Researcher: A lone tryptophan sits on a strand at this site, alongside a leucine-rich loop. The target is a STAS domain-containing protein from Mycobacteriaceae, and the binder is a nanobody, numbered sequentially.

Target: MPAEVRACSRHLATVVSVRGEVTAADVDAVVEQVRRFVLPDTAFVLDLSRLTDVAPEGAALLTVIDDDCAAAGVEWALVSGPAAEALLDEPIRDRLLPLVKSVADALHDFADAMTTRRSLLLPMLKRSA

Starting nanobody: QVQLQESGGGLVQAGGSLRLSCAASERTSYVNYVGWFRQAPGREREFLAQIKWRDGGTYYAESVKDRTTISRDNAKNTVYLEMNNLNADDTGIYFCAASRYLTPSGPSDYDYWGQGTQVTVSS

The predicted pose of the binder on its target:
């Protein structure tokens, strides 16, 4: 089944879910669909927990989003899953990715970060490798 | 993948202190936390402390926080555990572990483990 991208606006973030299979042939299209939801002034969650299969080229999804979020100053979190775990081993091993266990954990992290920013009056800095 | 090697275990007198080291391979750039656990015979693995790799933030188990310090030396790629005022209940195997997660909440959230180092507290 082809990959399916769904986006939902939540309290503190845009949550983008990718379901189904990401093949080498469709990875560029999936990346373009996902990256349009990296919006200024809003945190971003990439939820890959519902992927059923992903080609190694699917690592581009992680690297492009990491780069786009860093360039835009957007906080983001990554929810992995059984299929997506393969992407976290080799191709992106030198990157520090903002891995969380669930969308709920991501939202709690964003809420905590917002409270800390208000308390310290400092710009939020996104970590990257 | 990251490899962890503990050292510094052994026999310690009650009331004494321990200082353990966890040397990580040069490939730690993709982990968010390094932590210490221990396991007494017949018991579950117990969290002791963790340090966030990039900013040095530390978190301690409530039961040991008043006598325990976790620290790091980025130049040596090494994390340390110091614990004072030891007693017999501190006897066990001490493990270093690393997690890719931003919010690890238990041993199952730690992806990489050292082999452990034995600490024995004598009276």
């Amino acid at each position: 089944m082809p990959a399916e991208v769904r986006a939902c606006s939540r309290h503190l973030a845009t949550v983008v879910s990718v379901r189904g299979e990401v093949t080498a042939a469709d990875v560029d299209a999936v990346v373009e669909q996902v990256r349009r939801f990296v919006l200024p002034d809003t945190a971003f969650v990439l939820d890959l927990s519902r992927l059923t299969d992903v080609a190694p080229e699917g690592a581009a999804l992680l690297t492009v989003i990491d780069d786009d979020c860093a360039a835009a100053g957007v906080e983001w979190a990554l929810v992995s899953g059984p299929a997506a775990e393969a992407l976290l081993d080799e191709p992106i091993r030198d990157r520090l990715l903002p891995l969380v266990k669930s969308v709920a954990d991501a939202l709690h992290d964003f809420a905590d970060a917002m409270t800390t920013r208000r308390s310290l009056l400092l710009p939020m800095l996104k970590r990257s490798a | 993948q990251v490899q962890l090697q503990e050292s510094g275990g052994g026999l310690v007198q009650a009331g004494g202190s321990l200082r353990l080291s966890c040397a990580a391979s040069e490939r730690t750039s993709y982990v968010n936390y390094v932590g210490w656990f221990r396991q007494a015979p017949g018991r579950e693995r117990e969290f002791l402390a963790q340090i966030k790799w990039r900013d040095g933030g530390t978190y301690y188990a409530e039961s040991v926080k008043d006598r325990t310090t976790i620290s790091r030396d980025n130049a040596k790629n090494t994390v340390y555990l110091e614990m004072n005022n030891l007693n017999a209940d501190d006897t066990g195997i001490y493990f270093c572990a690393a997690s890719r997660y931003l919010t690890p909440s238990g041993p199952s959230d730690y992806d990489y483990w050292g082999q452990g180092t034995q600490v024995t507290v004598s009276s």

Modeller: Every structure and outcome here comes from comparing computed models, and none is measured.

Researcher: The first nanobody mutant changes arginine 27 to tyrosine, tyrosine 30 to aspartate, arginine 54 to glutamine and tyrosine 101 to valine. Arg27 and Tyr30 lie by target Arg93, Arg54 rests on target Leu96, and Tyr101 covers target Leu99, Val100 and Lys101. How is it classified?

Modeller: As strongly affinity-reducing in prediction. No reliable pose emerges, and no single mutation can be blamed.

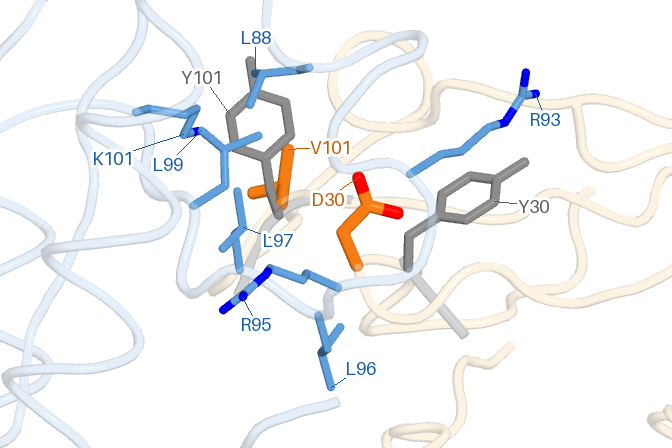
Tyrosine 101 to valine and tyrosine 30 to aspartate on the earlier pose, old side chains gray, new orange, and target residues including Arg93 and Leu99 blue. Each close-up shows one of several predicted models, with close polar atoms joined by dashes; the text follows the consensus of the predictions, so the two can differ.

Researcher: Does binding rise with arginine 27 to alanine, valine 31 to alanine, arginine 100 to asparagine and threonine 103 to asparagine? Arg100 salt-bridges target Glu85 and lies against target Leu99; the others are peripheral.

Modeller: No, predicted binding falls steeply, with no dependable placement. Losing that bridge may contribute.

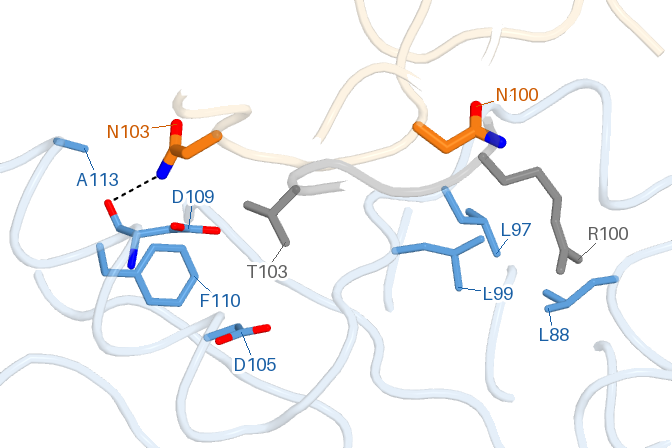
Arginine 100 and threonine 103, each to asparagine, with target Leu99 and Asp109.

Researcher: What is expected from leucine 102 to phenylalanine? This CDR3 leucine contacts target Pro98 and Val100, pairing backbones with target Leu99.

Modeller: Probably much diminished binding. The pose is uncertain, but the ring may be too bulky where the backbones meet.

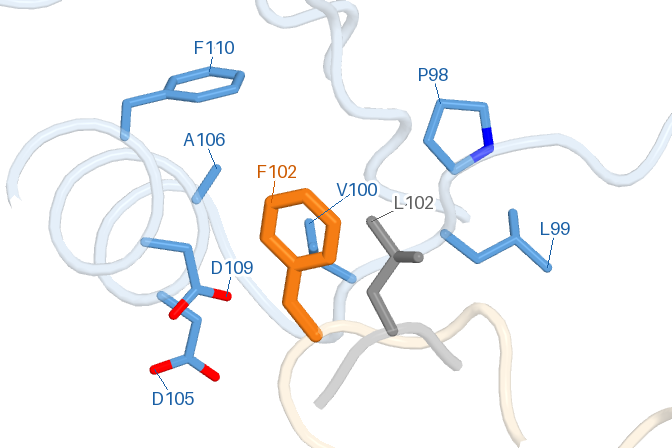
Leucine 102 to phenylalanine, with target Pro98, Leu99 and Val100.

Researcher: Where do serine 29 to threonine, tyrosine 30 to glycine, arginine 54 to tyrosine and aspartate 109 to serine land together? On the target, the originals respectively skim the loop, contact Arg93, contact Leu96 and salt-bridge Lys101.

Modeller: Far below the start in predicted binding. Without a credible pose, their effects remain unexplained.

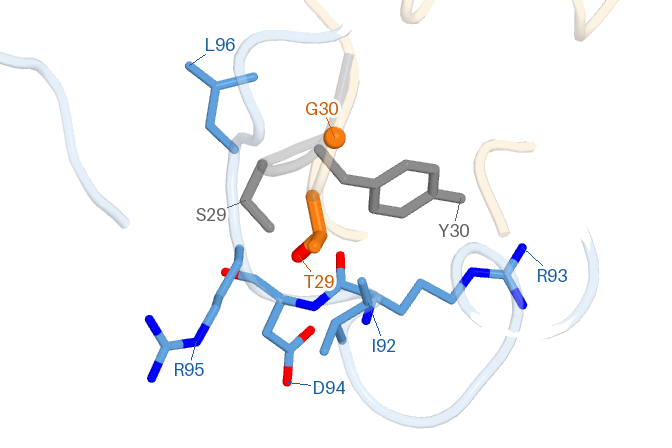
Serine 29 to threonine and tyrosine 30 to glycine on the earlier pose, with target Arg93 and Leu96.

Researcher: How would you classify aspartate 111 to glutamine, at a CDR3 position without steady target contact?

Modeller: As affinity-enhancing in the model, so it becomes the incumbent. Gln111 makes no lasting contact either, while binder Arg100 trades target Glu85 and Leu99 for Leu88. The effect seems indirect.

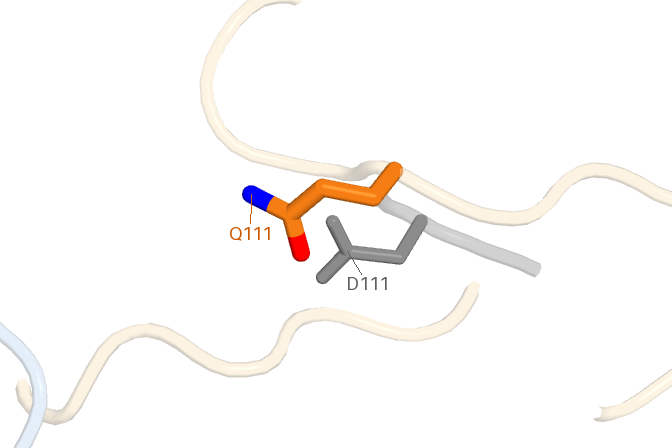
Aspartate 111 to glutamine, with no target residue close enough to draw.

Researcher: Does binding rise after tyrosine 33 to glycine? This CDR1 tyrosine also lacks a steady partner.

Modeller: Yes, predicted binding rises greatly, and the mutation is kept. Gly33 has no stable contact, but the pose shifts. Binder Lys52 and Arg54 salt-bridge target Asp109 and Asp66 respectively, binder Trp53 meets target Leu96, and binder Arg100 leaves target Leu88. Removing the ring may let the loops settle differently.

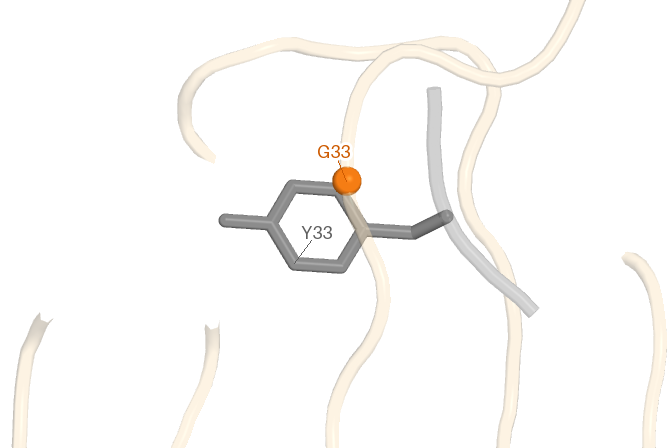
Tyrosine 33 to glycine, with no target residue within drawing range.

Researcher: What is expected from threonine 103 to serine? The threonine now rests against target Asp109.

Modeller: Probably diminished binding. Serine hydrogen-bonds to that aspartate, which perhaps cannot repay the packing of threonine's methyl group.

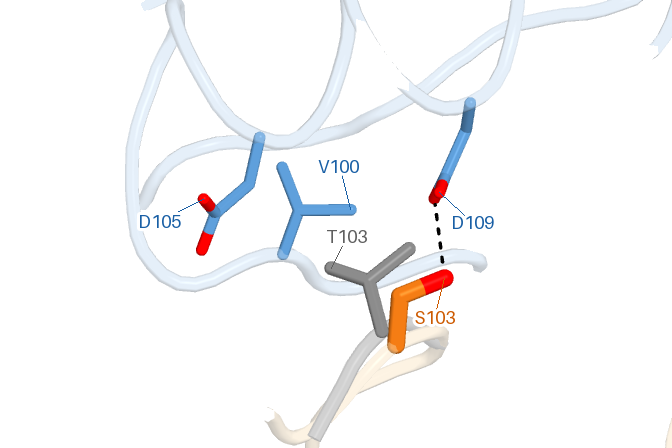
Threonine 103 to serine, with target Val100, Asp105 and Asp109.

Researcher: Where does valine 31 to isoleucine land? The valine grazes target Leu96.

Modeller: On par in prediction, so the incumbent stays. Isoleucine also just grazes it, so the extra carbon apparently adds little.

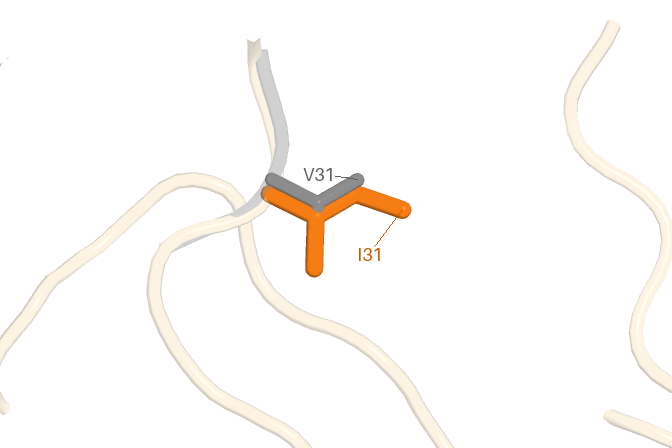
Valine 31 to isoleucine, with no target residue drawn.

Researcher: Classify tryptophan 53 to phenylalanine, leucine 102 to valine, proline 107 to glutamate and tyrosine 110 to phenylalanine together. Trp53 contacts target Leu96, Leu102 meets target Leu99 and Val100, and the others lack steady partners.

Modeller: Predicted affinity-enhancing, and all four carry forward. Phe53 only brushes target Leu96, while Val102 keeps the backbone pairing and rests on target Pro98. Binder Ser29 gains hydrogen bonds to the target backbone at Leu88 and Leu97, and binder Thr103 bonds to target Asp109, though the binder's Lys52 and Arg54 bridges go. No mutation earns individual credit.

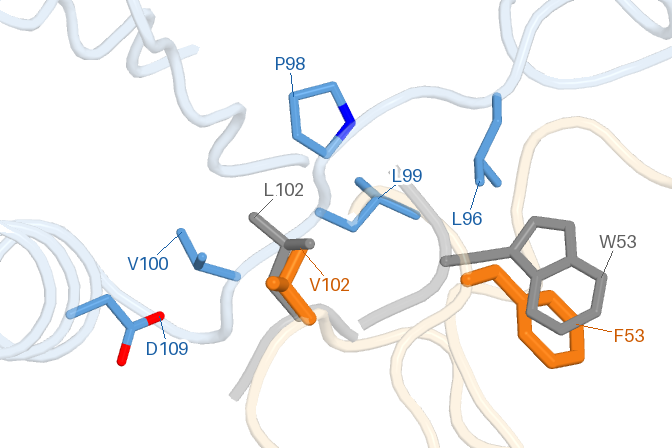
Leucine 102 to valine and tryptophan 53 to phenylalanine, with target Leu96, Pro98 and Leu99.

Researcher: Does binding rise after arginine 100 to tyrosine? In this incumbent, the arginine again bridges to target Glu85 and lies on target Leu99.

Modeller: No, modelled binding falls sharply. Tyrosine hardly reaches that leucine, and lacks the charge the glutamate presumably favors.

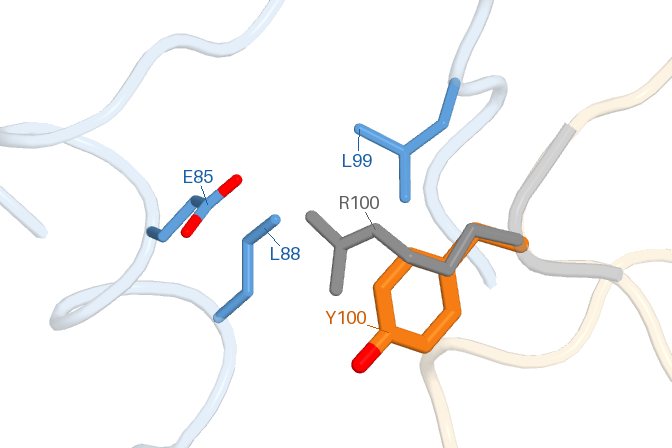
Arginine 100 to tyrosine, with target Glu85, Leu88 and Leu99.

Researcher: What is expected from tyrosine 101 to leucine, where the ring spans target Leu99, Val100 and Lys101?

Modeller: Probably weaker binding. Leucine loses target Leu99, suggesting the ring's reach matters, even though binder Glu26 gains a salt bridge to target Arg93.

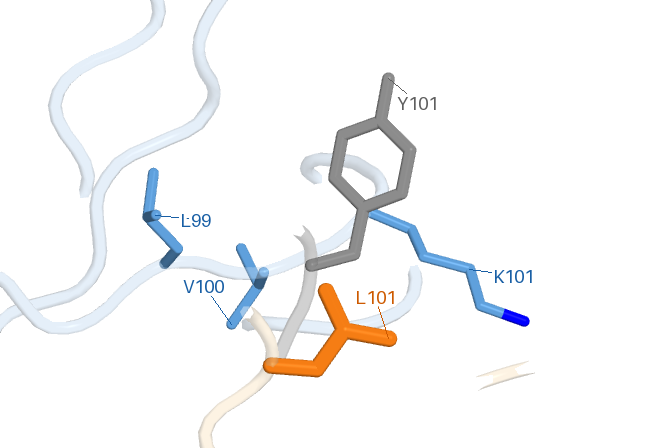
Tyrosine 101 to leucine, with target Leu99, Val100 and Lys101.

Researcher: Where do arginine 27 to asparagine, arginine 54 to lysine, threonine 103 to methionine and aspartate 109 to tyrosine land? The originals respectively brush target Arg93, hold target Leu96 and Pro98, bond to target Asp109 and bridge to target Lys101.

Modeller: Far below the incumbent in prediction. The pose shifts, with Lys54 bridging to target Glu75 and Asp109, while Met103 and Tyr109 offer only packing. The new bridges apparently cannot replace the earlier polar contacts.

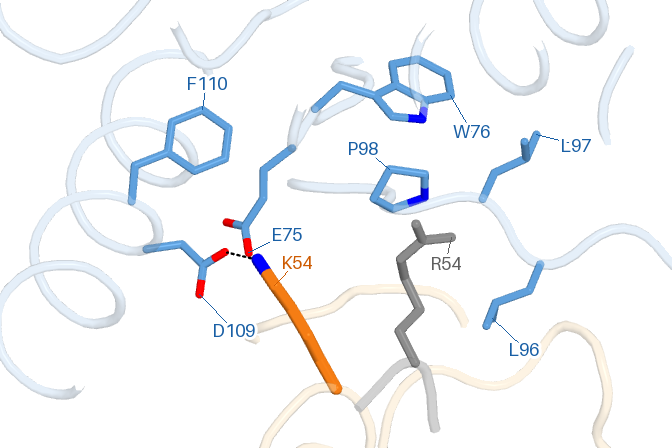
Arginine 54 to lysine, with target Glu75, Trp76 and Asp109.

Researcher: How is serine 29 to arginine classified? The serine touches target Ile92 and bonds to the target backbone at Leu88 and Leu97.

Modeller: As affinity-reducing in the model. The pose moves and arginine merely skims target Arg93, probably being too large for serine's niche.

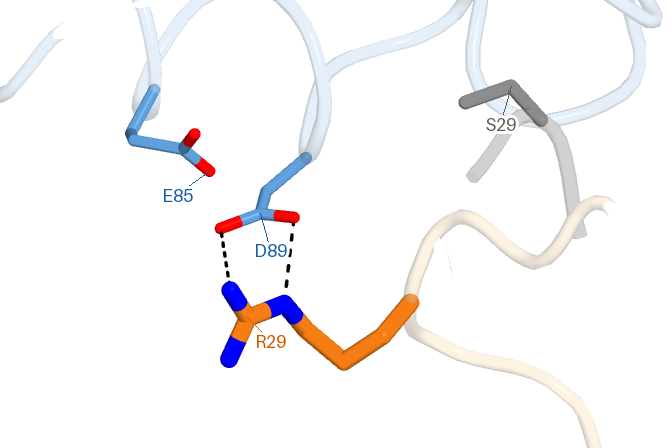
Serine 29 to arginine, the old binder overlaid on the new pose, with target Glu85 and Asp89.

Researcher: Does binding rise with arginine 54 to glutamate, tyrosine 101 to isoleucine, valine 102 to glutamine and aspartate 109 to glycine? The originals line the target loop from Leu96 to Lys101.

Modeller: No, computed binding drops heavily, leaving no trustworthy pose. Disturbing so much of the interface may be responsible.

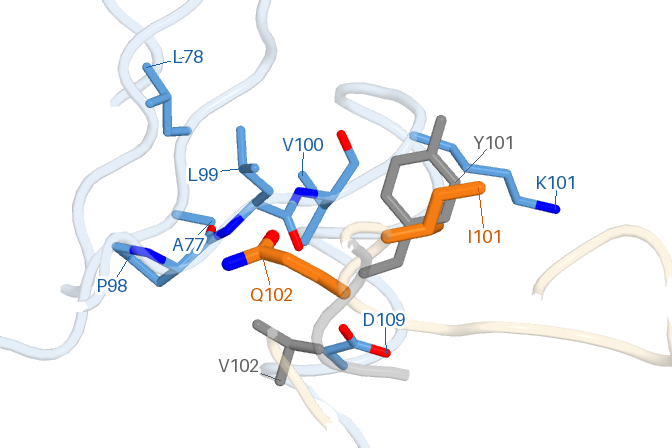
Tyrosine 101 to isoleucine and valine 102 to glutamine on the earlier pose, with target Pro98 through Lys101.

Researcher: What is expected from arginine 54 to serine alone? This CDR2 arginine lies on target Leu96 and Pro98, hydrogen-bonding to the leucine's backbone.

Modeller: Probably much weaker binding. Serine holds no steady contact, and binder Ser29 trades its hydrogen bonds for backbone pairing with target Leu96. Arginine's reach and guanidinium group plausibly both matter.

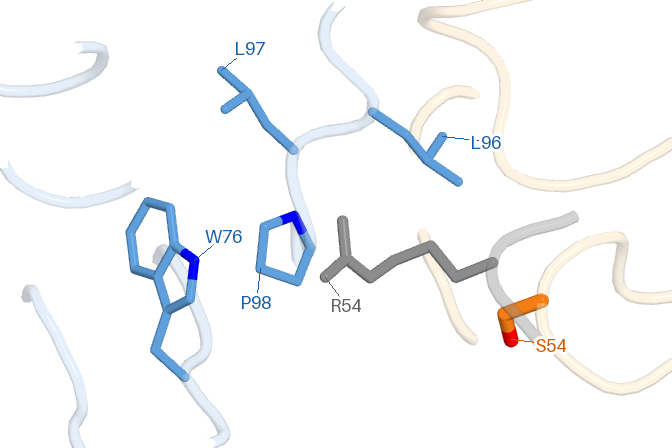
Arginine 54 to serine, with target Trp76, Leu96 and Pro98.

Researcher: Where does tyrosine 30 to tryptophan land? The tyrosine now lightly touches target Leu88 and Leu99.

Modeller: Below the incumbent in predicted binding. Tryptophan brushes target Arg93, and neighbouring binder Ser29 loses its hydrogen bonds, perhaps displaced by the larger ring.

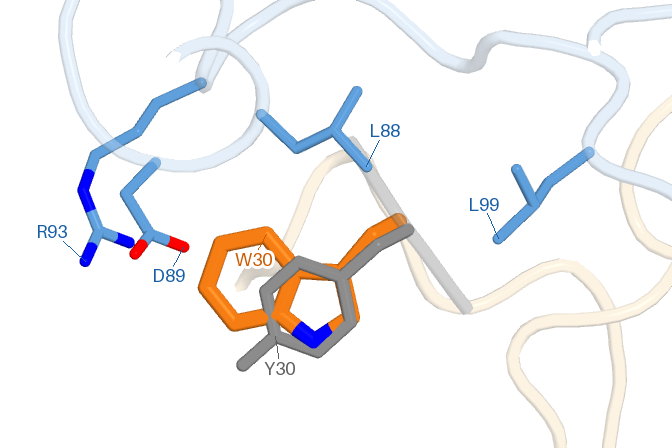
Tyrosine 30 to tryptophan, with target Leu88, Arg93 and Leu99.

Researcher: Classify arginine 100 to leucine, replacing the partner of target Glu85 and Leu99.

Modeller: Strongly affinity-reducing, by prediction. Leucine keeps the packing, but the salt bridge and binder Ser29's hydrogen bonds vanish. As with tyrosine, missing charge is a likely cause.

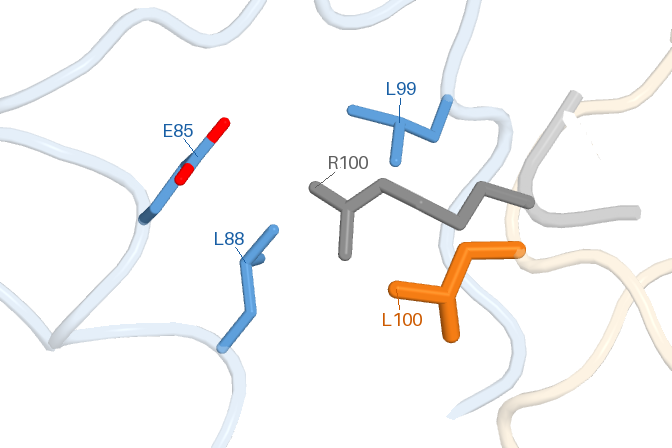
Arginine 100 to leucine, with target Glu85, Leu88 and Leu99.

Researcher: Does binding rise after aspartate 109 to asparagine, where the binder salt-bridges target Lys101?

Modeller: No, it is predicted to fall. Asparagine hydrogen-bonds to the lysine instead, and CDR1 contacts rearrange, costing binder Ser29 its hydrogen bonds. With size nearly unchanged, charge seems important.

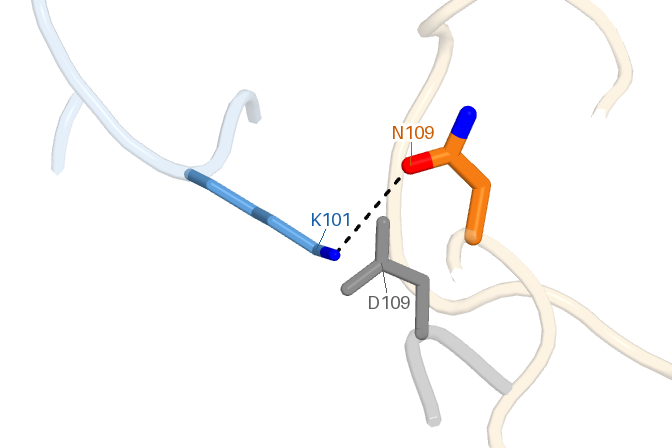
Binder aspartate 109 to asparagine, with target Lys101.

Researcher: Which design is best overall?

Modeller: The one combining aspartate 111 to glutamine, tyrosine 33 to glycine, tryptophan 53 to phenylalanine, leucine 102 to valine, proline 107 to glutamate and tyrosine 110 to phenylalanine. Its predicted binding far exceeds the start's, with a confidently modelled interface.

Sequence: QVQLQESGGGLVQAGGSLRLSCAASERTSYVNGVGWFRQAPGREREFLAQIKFRDGGTYYAESVKDRTTISRDNAKNTVYLEMNNLNADDTGIYFCAASRYVTPSGESDFQYWGQGTQVTVSS

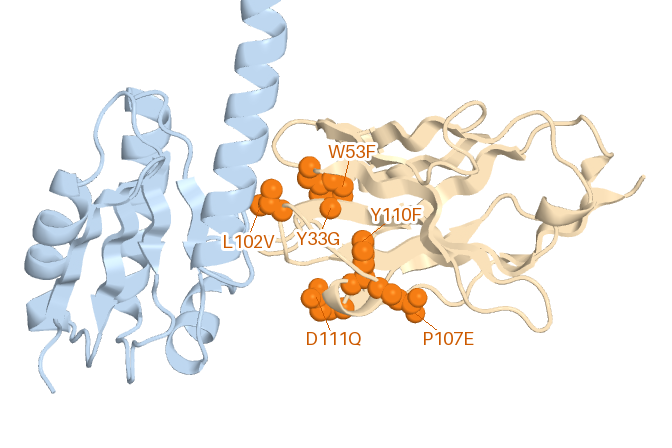
The whole final complex, target pale blue and binder pale orange, with side chains that differ from the start as orange spheres.

Researcher: What does this target want from a binder?

Modeller: The predictions favor hydrogen bonding and packing along the target's Leu96 to Lys101 loop, supported by salt bridges. On the binder, that means small Ser29, polar Asn32 and long Arg54 bonding to target backbone, aromatic Tyr101 across the loop, a compact aliphatic residue at 102, and threonine at 103. Binder Arg100 supplies positive charge for target Glu85, and binder Asp109 negative charge for target Lys101. Glycine at 33 and glutamine at 111 appear to help indirectly. The predictions disfavor extra bulk at binder positions 29, 30 and 102, shortening at 54, and neutralizing 100 or 109.